# Side-chain swaps in a minibinder against a thioesterase 13-like protein

A tyrosine ends the target chain, in a loop at a binding site that is otherwise largely helical. The target was acyl-coenzyme A thioesterase 13-like from Atheta coriaria, and the binder had 63 residues in three helices. All structures and effects on binding reported here were computed, not measured.

Target sequence: MAATTKAVSAIRNYLKNCSGFESILKNIKIISAGNGTCLAEYKVEQNATNVLGSLHGGFTATLVDATSTYALYCDQDEITPSVSLDMHMTYMKAANLGDEILIDAKTMRAGKNLAYLRVEVKNKQTGDLLAQALHTRFLLSEKSY

Starting binder: MTEEEEDRILKNIFFFMLMQVDAENPGDSLEAKQEKVRKYFPSDDEYEKIKNLYLASVEEANQ

Predicted complex (target, then binder):
């Protein structure tokens, strides 16, 4: 693995220390972030499984939401706060407890008002496509902080 | 990736983190909220550099 960028380190530290909803993602590993992309890795834990023992679809959607948001912030010249308008998930193959998965998020287009992200979720070892998503975010008016 | 591109990305991440800290700490001063972002950076020097880039951007936008 090449040296971790400062952006990767900052996102990792945020997830390790945050107390809000994203704290359920504290055990994901951000592999790379930059150029409108974010690549993360997750080993499926018991608390992320559904009643069938497979990775919960809602947890997968949360991974998609978070990683695509980080990808977007790595694409823009200036930050614009944003909210989700639409997330379309397609689940193709189950992941099981202990599987290692890759979440590969990419900014497809970021305009003035809307950003379009694509995410692929794959089994790390086999390369199988487990899920894919299209995420549309609404870019809010700039606000001073 | 150039240092300038990395710094721009880190400035964007600083603002994202500040928004999260703001939502979690509505009673804190702006300075206290900014200070709470320090722990997300690998060093105090990096934090200070990126905070100053962020503040400069805010100052320019308010003109």
């Amino acid at each position: 693995m090449a040296a971790t960028t400062k952006a990767v380190s900052a996102i990792r530290n945020y997830l390790k220390n945050c107390s809000g909803f994203e704290s359920i993602l504290k055990n994901i590993k951000i592999i790379s972030a930059g150029n409108g992309t974010c690549l993360a890795e997750y080993k499926v834990e018991q608390n992320a499984t559904n009643v069938l023992g497979s990775l919960h679809g809602g947890f997968t959607a949360t991974l998609v939401d978070a990683t695509s948001t980080y990808a977007l912030y790595c694409d823009q010249d200036e930050i614009t706060p944003s909210v989700s308008l639409d997330m379309h998930m397609t689940y193709m193959k189950a992941a099981n407890l202990g599987d290692e998965i890759l979440i590969d998020a990419k900014t497809m287009r970021a305009g003035k008002n809307l950003a379009y992200l694509r995410v692929e979720v794959k089994n790390k070892q086999t390369g199988d496509l487990l899920a894919q998503a299209l995420h549309t975010r609404f870019l809010l008016s700039e606000k001073s902080y | 990736m150039t240092e300038e591109e990395e710094d721009r990305i880190l400035k964007n991440i600083f603002f994202f983190m500040l928004m999260q800290v703001d939502a979690e700490n509505p009673g804190d001063s702006l300075e206290a909220k900014q200070e709470k972002v320090r722990k997300y950076f690998p060093s105090d020097d990096e934090y200070e550099k990126i905070k100053n880039l962020y503040l400069a951007s805010v100052e320019e936008a308010n003109q």

Each variant was built on, and compared with, the template, meaning the best design up to that point. Swaps always refer to binder residues.

## 1. N12S + N62D

Binder N12, in helix 1, hydrogen-bonded to the backbone of target Y73, Q76 and I79, whereas N62, in helix 3, had no lasting contact. Predicted affinity decreased, and no reliable pose emerged. Serine may be too short to bridge those backbone groups, although the two swaps were not separated.

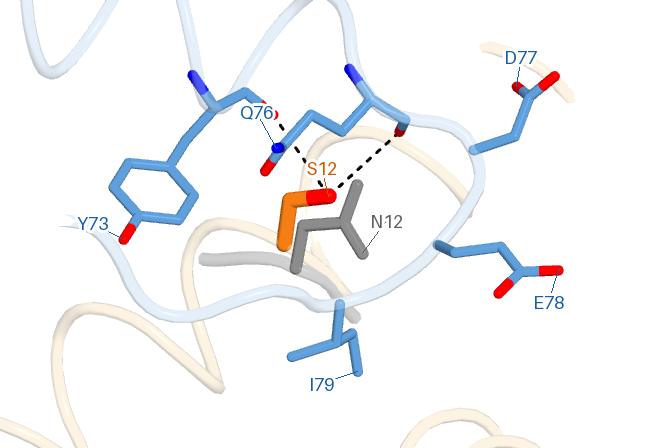
N12S near target Y73, Q76 and I79, with the old side chain gray, the new one orange and target residues blue. These views use one predicted model apiece and draw its polar contacts as dashes; only those that persist from model to model count as bonds in the text.

## 2. N12H

The same backbone-bonding asparagine was replaced by histidine alone. The result was a predicted loss, again with an uncertain binding mode. Histidine can form hydrogen bonds, but its ring probably could not reproduce the amide's geometry.

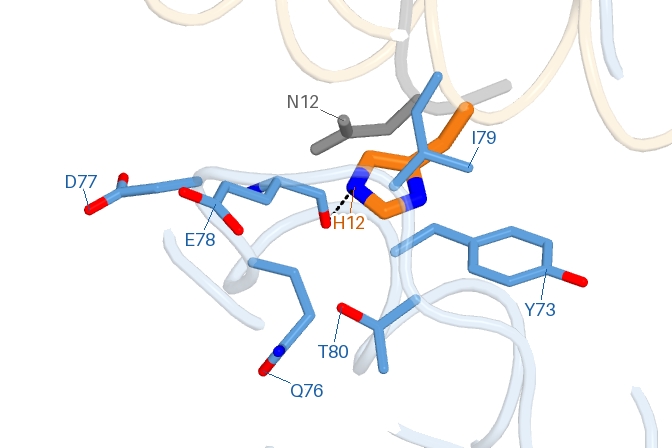
N12H beside target Y73, Q76, I79 and T80.

## 3. E6L

Binder E6, early in helix 1, lay against target K6. With leucine there, predicted affinity fell and the binder could not be placed with confidence. Removing a negative charge beside a lysine may have been responsible.

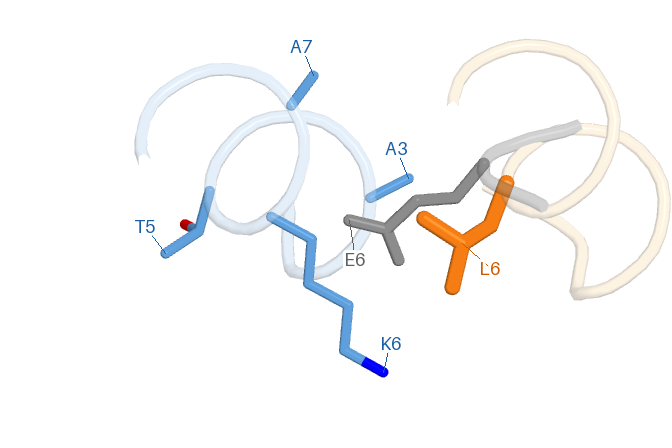
E6L with target T5, K6 and A7.

## 4. N12Y

Tyrosine took the place of the asparagine linking the binder to the backbone of target Y73, Q76 and I79. This produced a predicted loss and no dependable pose. Smaller and larger replacements had fared poorly alike, suggesting that the site suited asparagine's particular reach and hydrogen-bonding pattern.

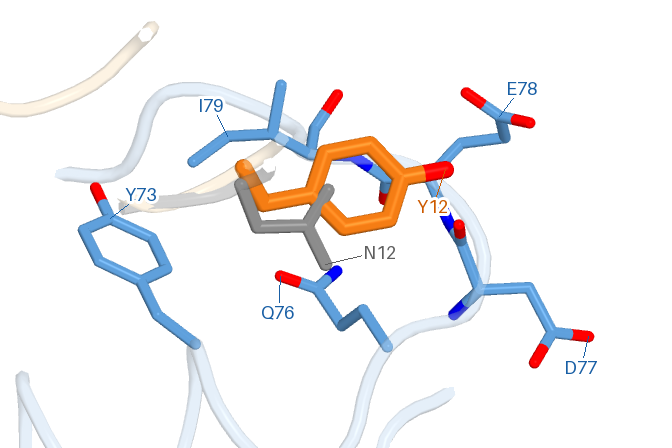
N12Y laid onto the earlier design's pose, near target Y73, Q76 and I79.

## 5. F16H

Binder F16, in helix 1, sat among target Y14, Y70 and Y73. Histidine brought a predicted gain and entered the template. It kept contact with Y14 and Y73, left Y70, and hydrogen-bonded to target E22 and Y73. A polar ring apparently satisfied groups that phenylalanine could not, while still packing against the tyrosines.

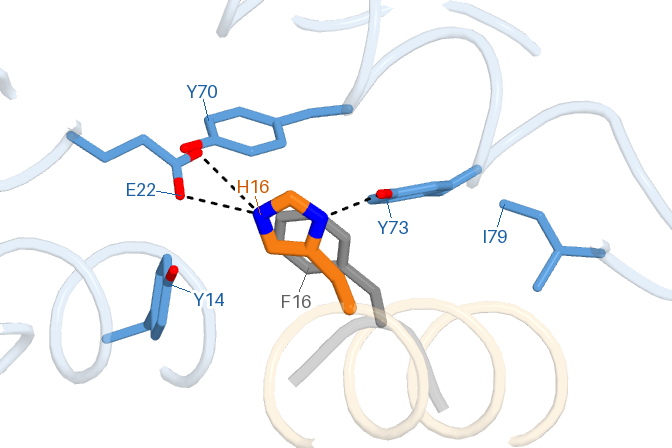
F16H among target Y14, E22, Y70 and Y73.

## 6. K39E

Binder K39, in helix 2, only grazed target N17. Reversing its charge left predicted affinity essentially unchanged, and the template was kept. Glutamate found no steady partner, consistent with a side chain that contributed little in either form.

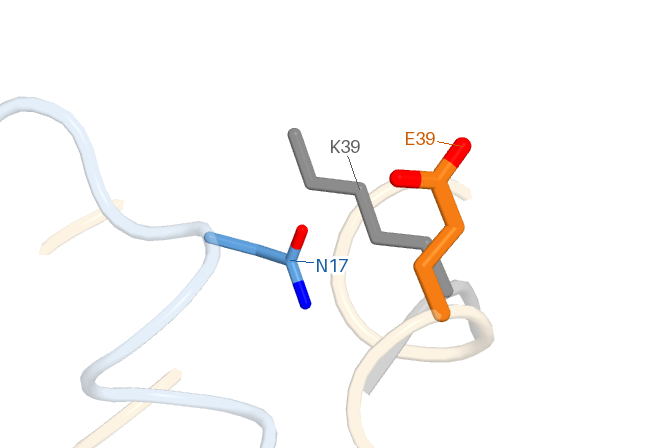
K39E near target N17.

## 7. A61R

Binder A61, near the end of helix 3, made marginal contact with target E142. Predicted affinity increased with arginine, which was carried forward. R61 formed salt bridges with target E78 and E142, and binder L18 gained contact with target Y145. The long, positive side chain presumably engaged acidic loop residues beyond alanine's reach.

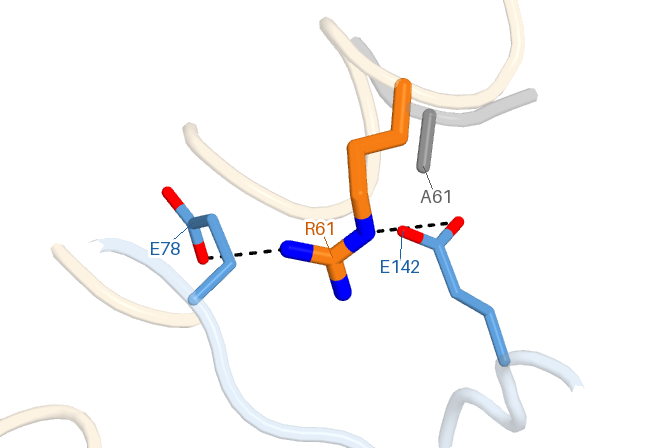
A61R with target E78 and E142.

## 8. M17F

Binder M17, in helix 1, rested on target A10 and Y14. Phenylalanine gave a predicted loss. It touched the same residues, but binder F15, L18 and M19 lost contacts with target T80, Y145 and P81, respectively. The rigid ring may have shifted the helix where flexible methionine had fitted.

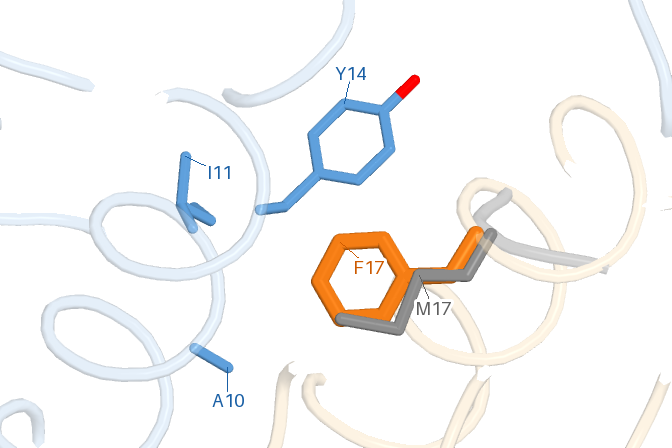
M17F against target A10, I11 and Y14.

## 9. H16I + R61Y

Binder H16 hydrogen-bonded to target E22 and Y73, while R61 paired with target E78 and E142. Replacing both caused a large predicted loss and left no credible pose. Isoleucine has neither a ring nor polar side-chain atoms, and tyrosine lacks positive charge, so both sets of interactions were probably disrupted. Their separate contributions remained unknown.

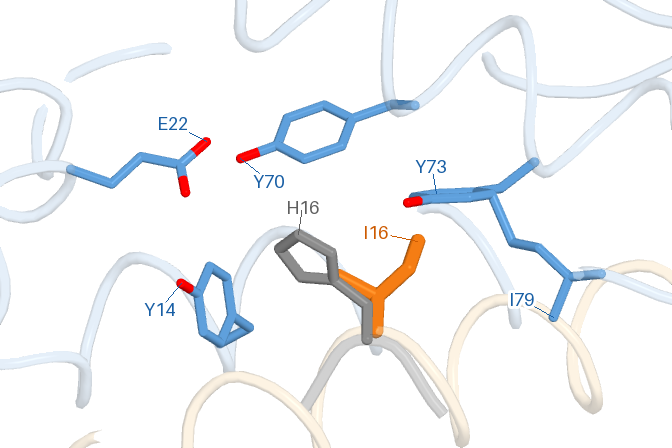
H16I amid target Y14, E22, Y70 and Y73.

## 10. D22I

Binder D22, in helix 1, formed a salt bridge with target K143 and a hydrogen bond with the terminal Y145. Predicted affinity dropped with isoleucine. It made no stable target contact, and binder F15 lost touch with target T80 and Y145. A hydrophobic side chain seemed a poor match for this polar tail.

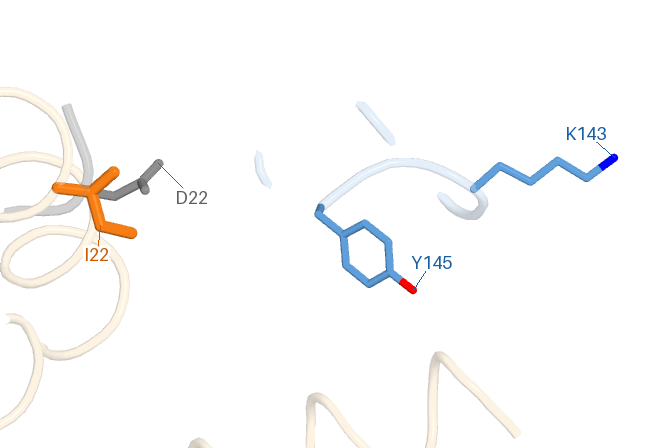
D22I beside target K143 and Y145.

## 11. Q20R

Binder Q20, in helix 1, lay against target Y14. Arginine yielded a predicted gain and joined the template. R20 also rested on Y14, and binder N12 recovered a hydrogen bond to the target I79 backbone, lost with F16H, while some other contacts disappeared. Attraction to the tyrosine ring or nearby target E22 may have helped, but the contacts did not establish a cause.

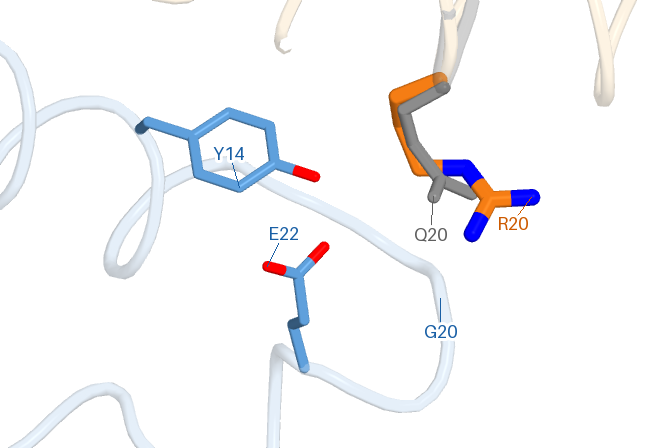
Q20R with target Y14, G20 and E22.

## 12. E24D + E46L

Binder E24, in helix 1, hydrogen-bonded to target S19; E46, in helix 3, had by then no steady contact. Predicted affinity rose, and both swaps were retained. D24 preserved the S19 bond, and L46 packed against target K6, plausibly along its hydrocarbon stem. The backbone of binder K39 and Y40 gained hydrogen bonds to target N13, while binder Q34 and Y54 lost theirs to Y145 of the target. Neither swap could be credited alone.

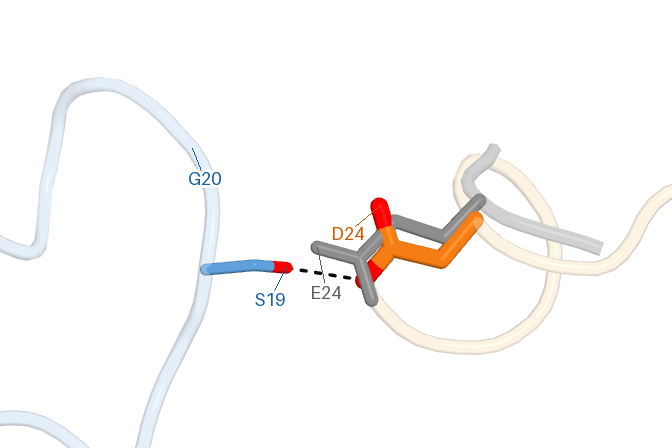
E24D near target S19 and G20.

## 13. I13L

Binder I13, in helix 1, was nestled against target A7 and I11. A predicted loss followed the swap to its isomer. Leucine kept those partners, but binder F15 and M19 lost contact with target T80 and P81. As with M17F, a different shape against this target helix may have disturbed packing elsewhere.

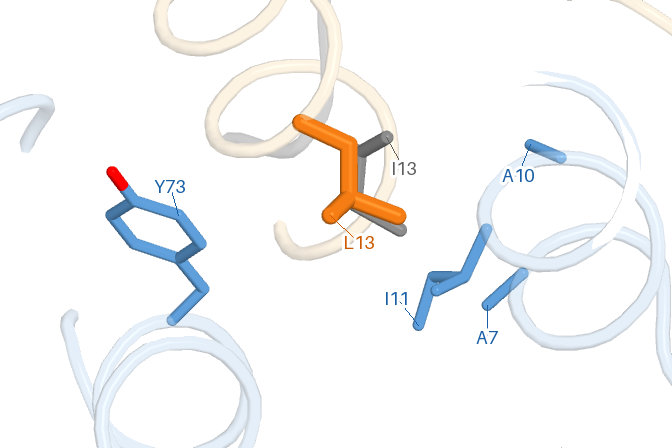
I13L among target A7, A10, I11 and Y73.

## 14. K11R

Binder K11, in helix 1, only brushed target E78 in this template. Arginine made no appreciable difference to predicted affinity and was not adopted. It hydrogen-bonded to the target D77 backbone, while the bond between binder K39 and target N13 disappeared, so the changes may have offset each other.

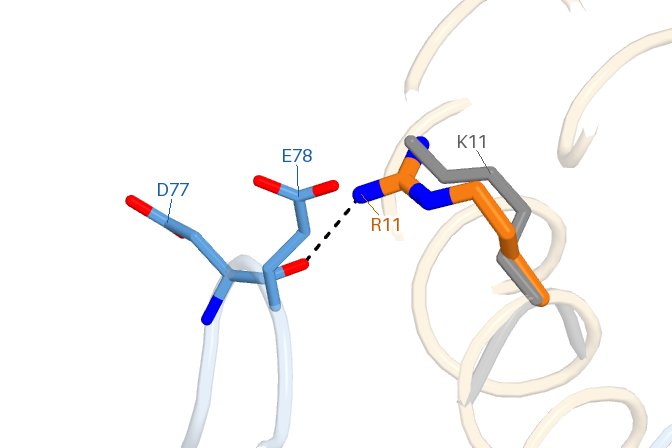
K11R beside target D77 and E78.

## 15. R8E + L18M

In helix 1, binder R8 formed a salt bridge with target D77 and a hydrogen bond to the Q76 backbone, while L18 touched target Y145. Predicted affinity decreased sharply, with no trustworthy pose. Placing glutamate beside an acidic loop was the likelier cause, through charge repulsion, but a contribution from L18M could not be excluded.

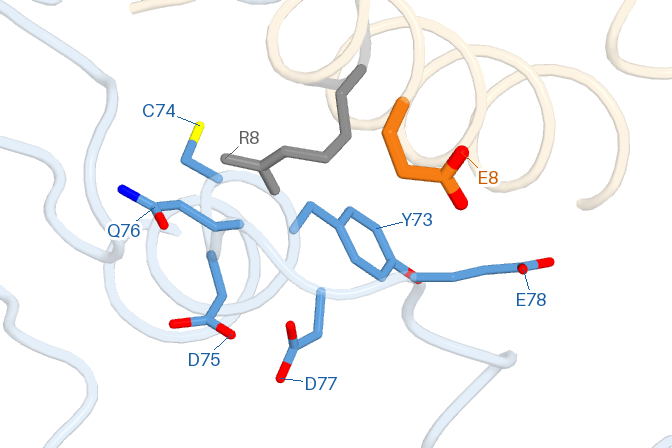
R8E beside the target stretch from Y73 to E78, including Q76 and D77.

## 16. P42D

Binder P42, in the loop between helices 2 and 3, contacted target A10. Predicted affinity was about level with aspartate, and proline stayed. D42 hydrogen-bonded to target S9 and N13, but the bond from binder K39 to N13 was lost. The new polar contacts perhaps merely replaced what was given up.

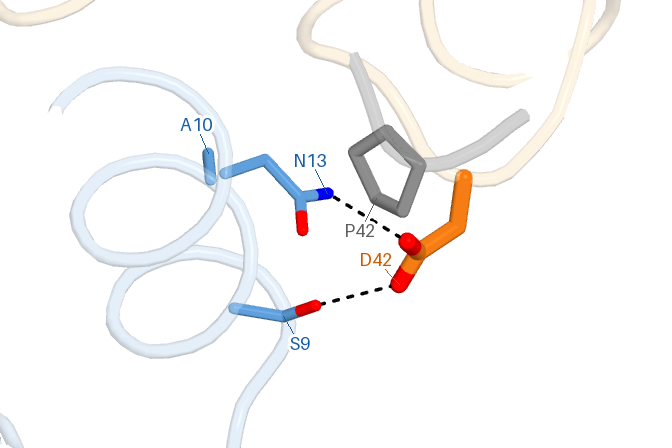
P42D with target S9, A10 and N13.

## The resulting design and what the target favors

The best design was that of variant 12, carrying F16H + Q20R + E24D + E46L + A61R. It showed a large predicted gain over the start and a confidently modelled interface.

Final binder: MTEEEEDRILKNIFFHMLMRVDADNPGDSLEAKQEKVRKYFPSDDLYEKIKNLYLASVEERNQ

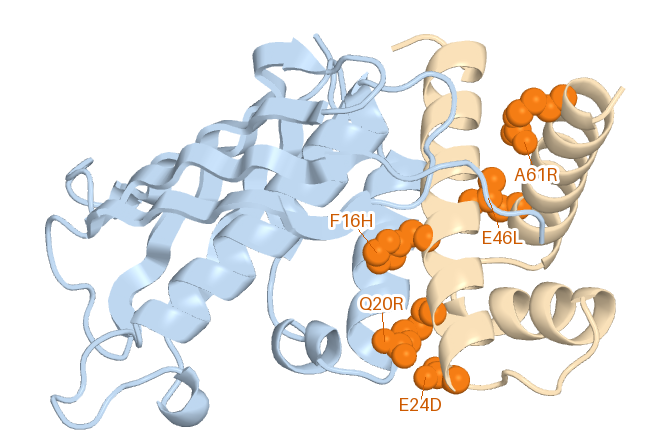
The whole final complex, with the target pale blue, the binder pale orange and side chains that differ from the start as orange spheres.

The predictions favored an interface carried mainly by binder helix 1. At its center, they preferred asparagine at position 12 for the backbone of target Y73, Q76 and I79, and histidine at 16 for both tyrosine packing and hydrogen bonding. Isoleucine at 13 and methionine at 17 suited the target helix bearing A7, A10, I11 and Y14, with arginine at 20 also against Y14. Binder F15, never varied, covered target I79, P81 and Y145.

Around this core, the predictions favored complementary charge: arginine at binder position 61, and probably 8, for target D77, E78 and E142, and acidic residues at 6 and 22, near target K6 and the K143–Y145 tail. Aspartate at 24 and leucine at 46 were supported only as a pair, while positions 11, 39 and 42 tolerated the swaps tried. The predictions argued against replacing binder N12, reshaping the hydrophobic side chains at 13 and 17, making 6 or 22 hydrophobic, and, less certainly, placing negative charge beside target D77.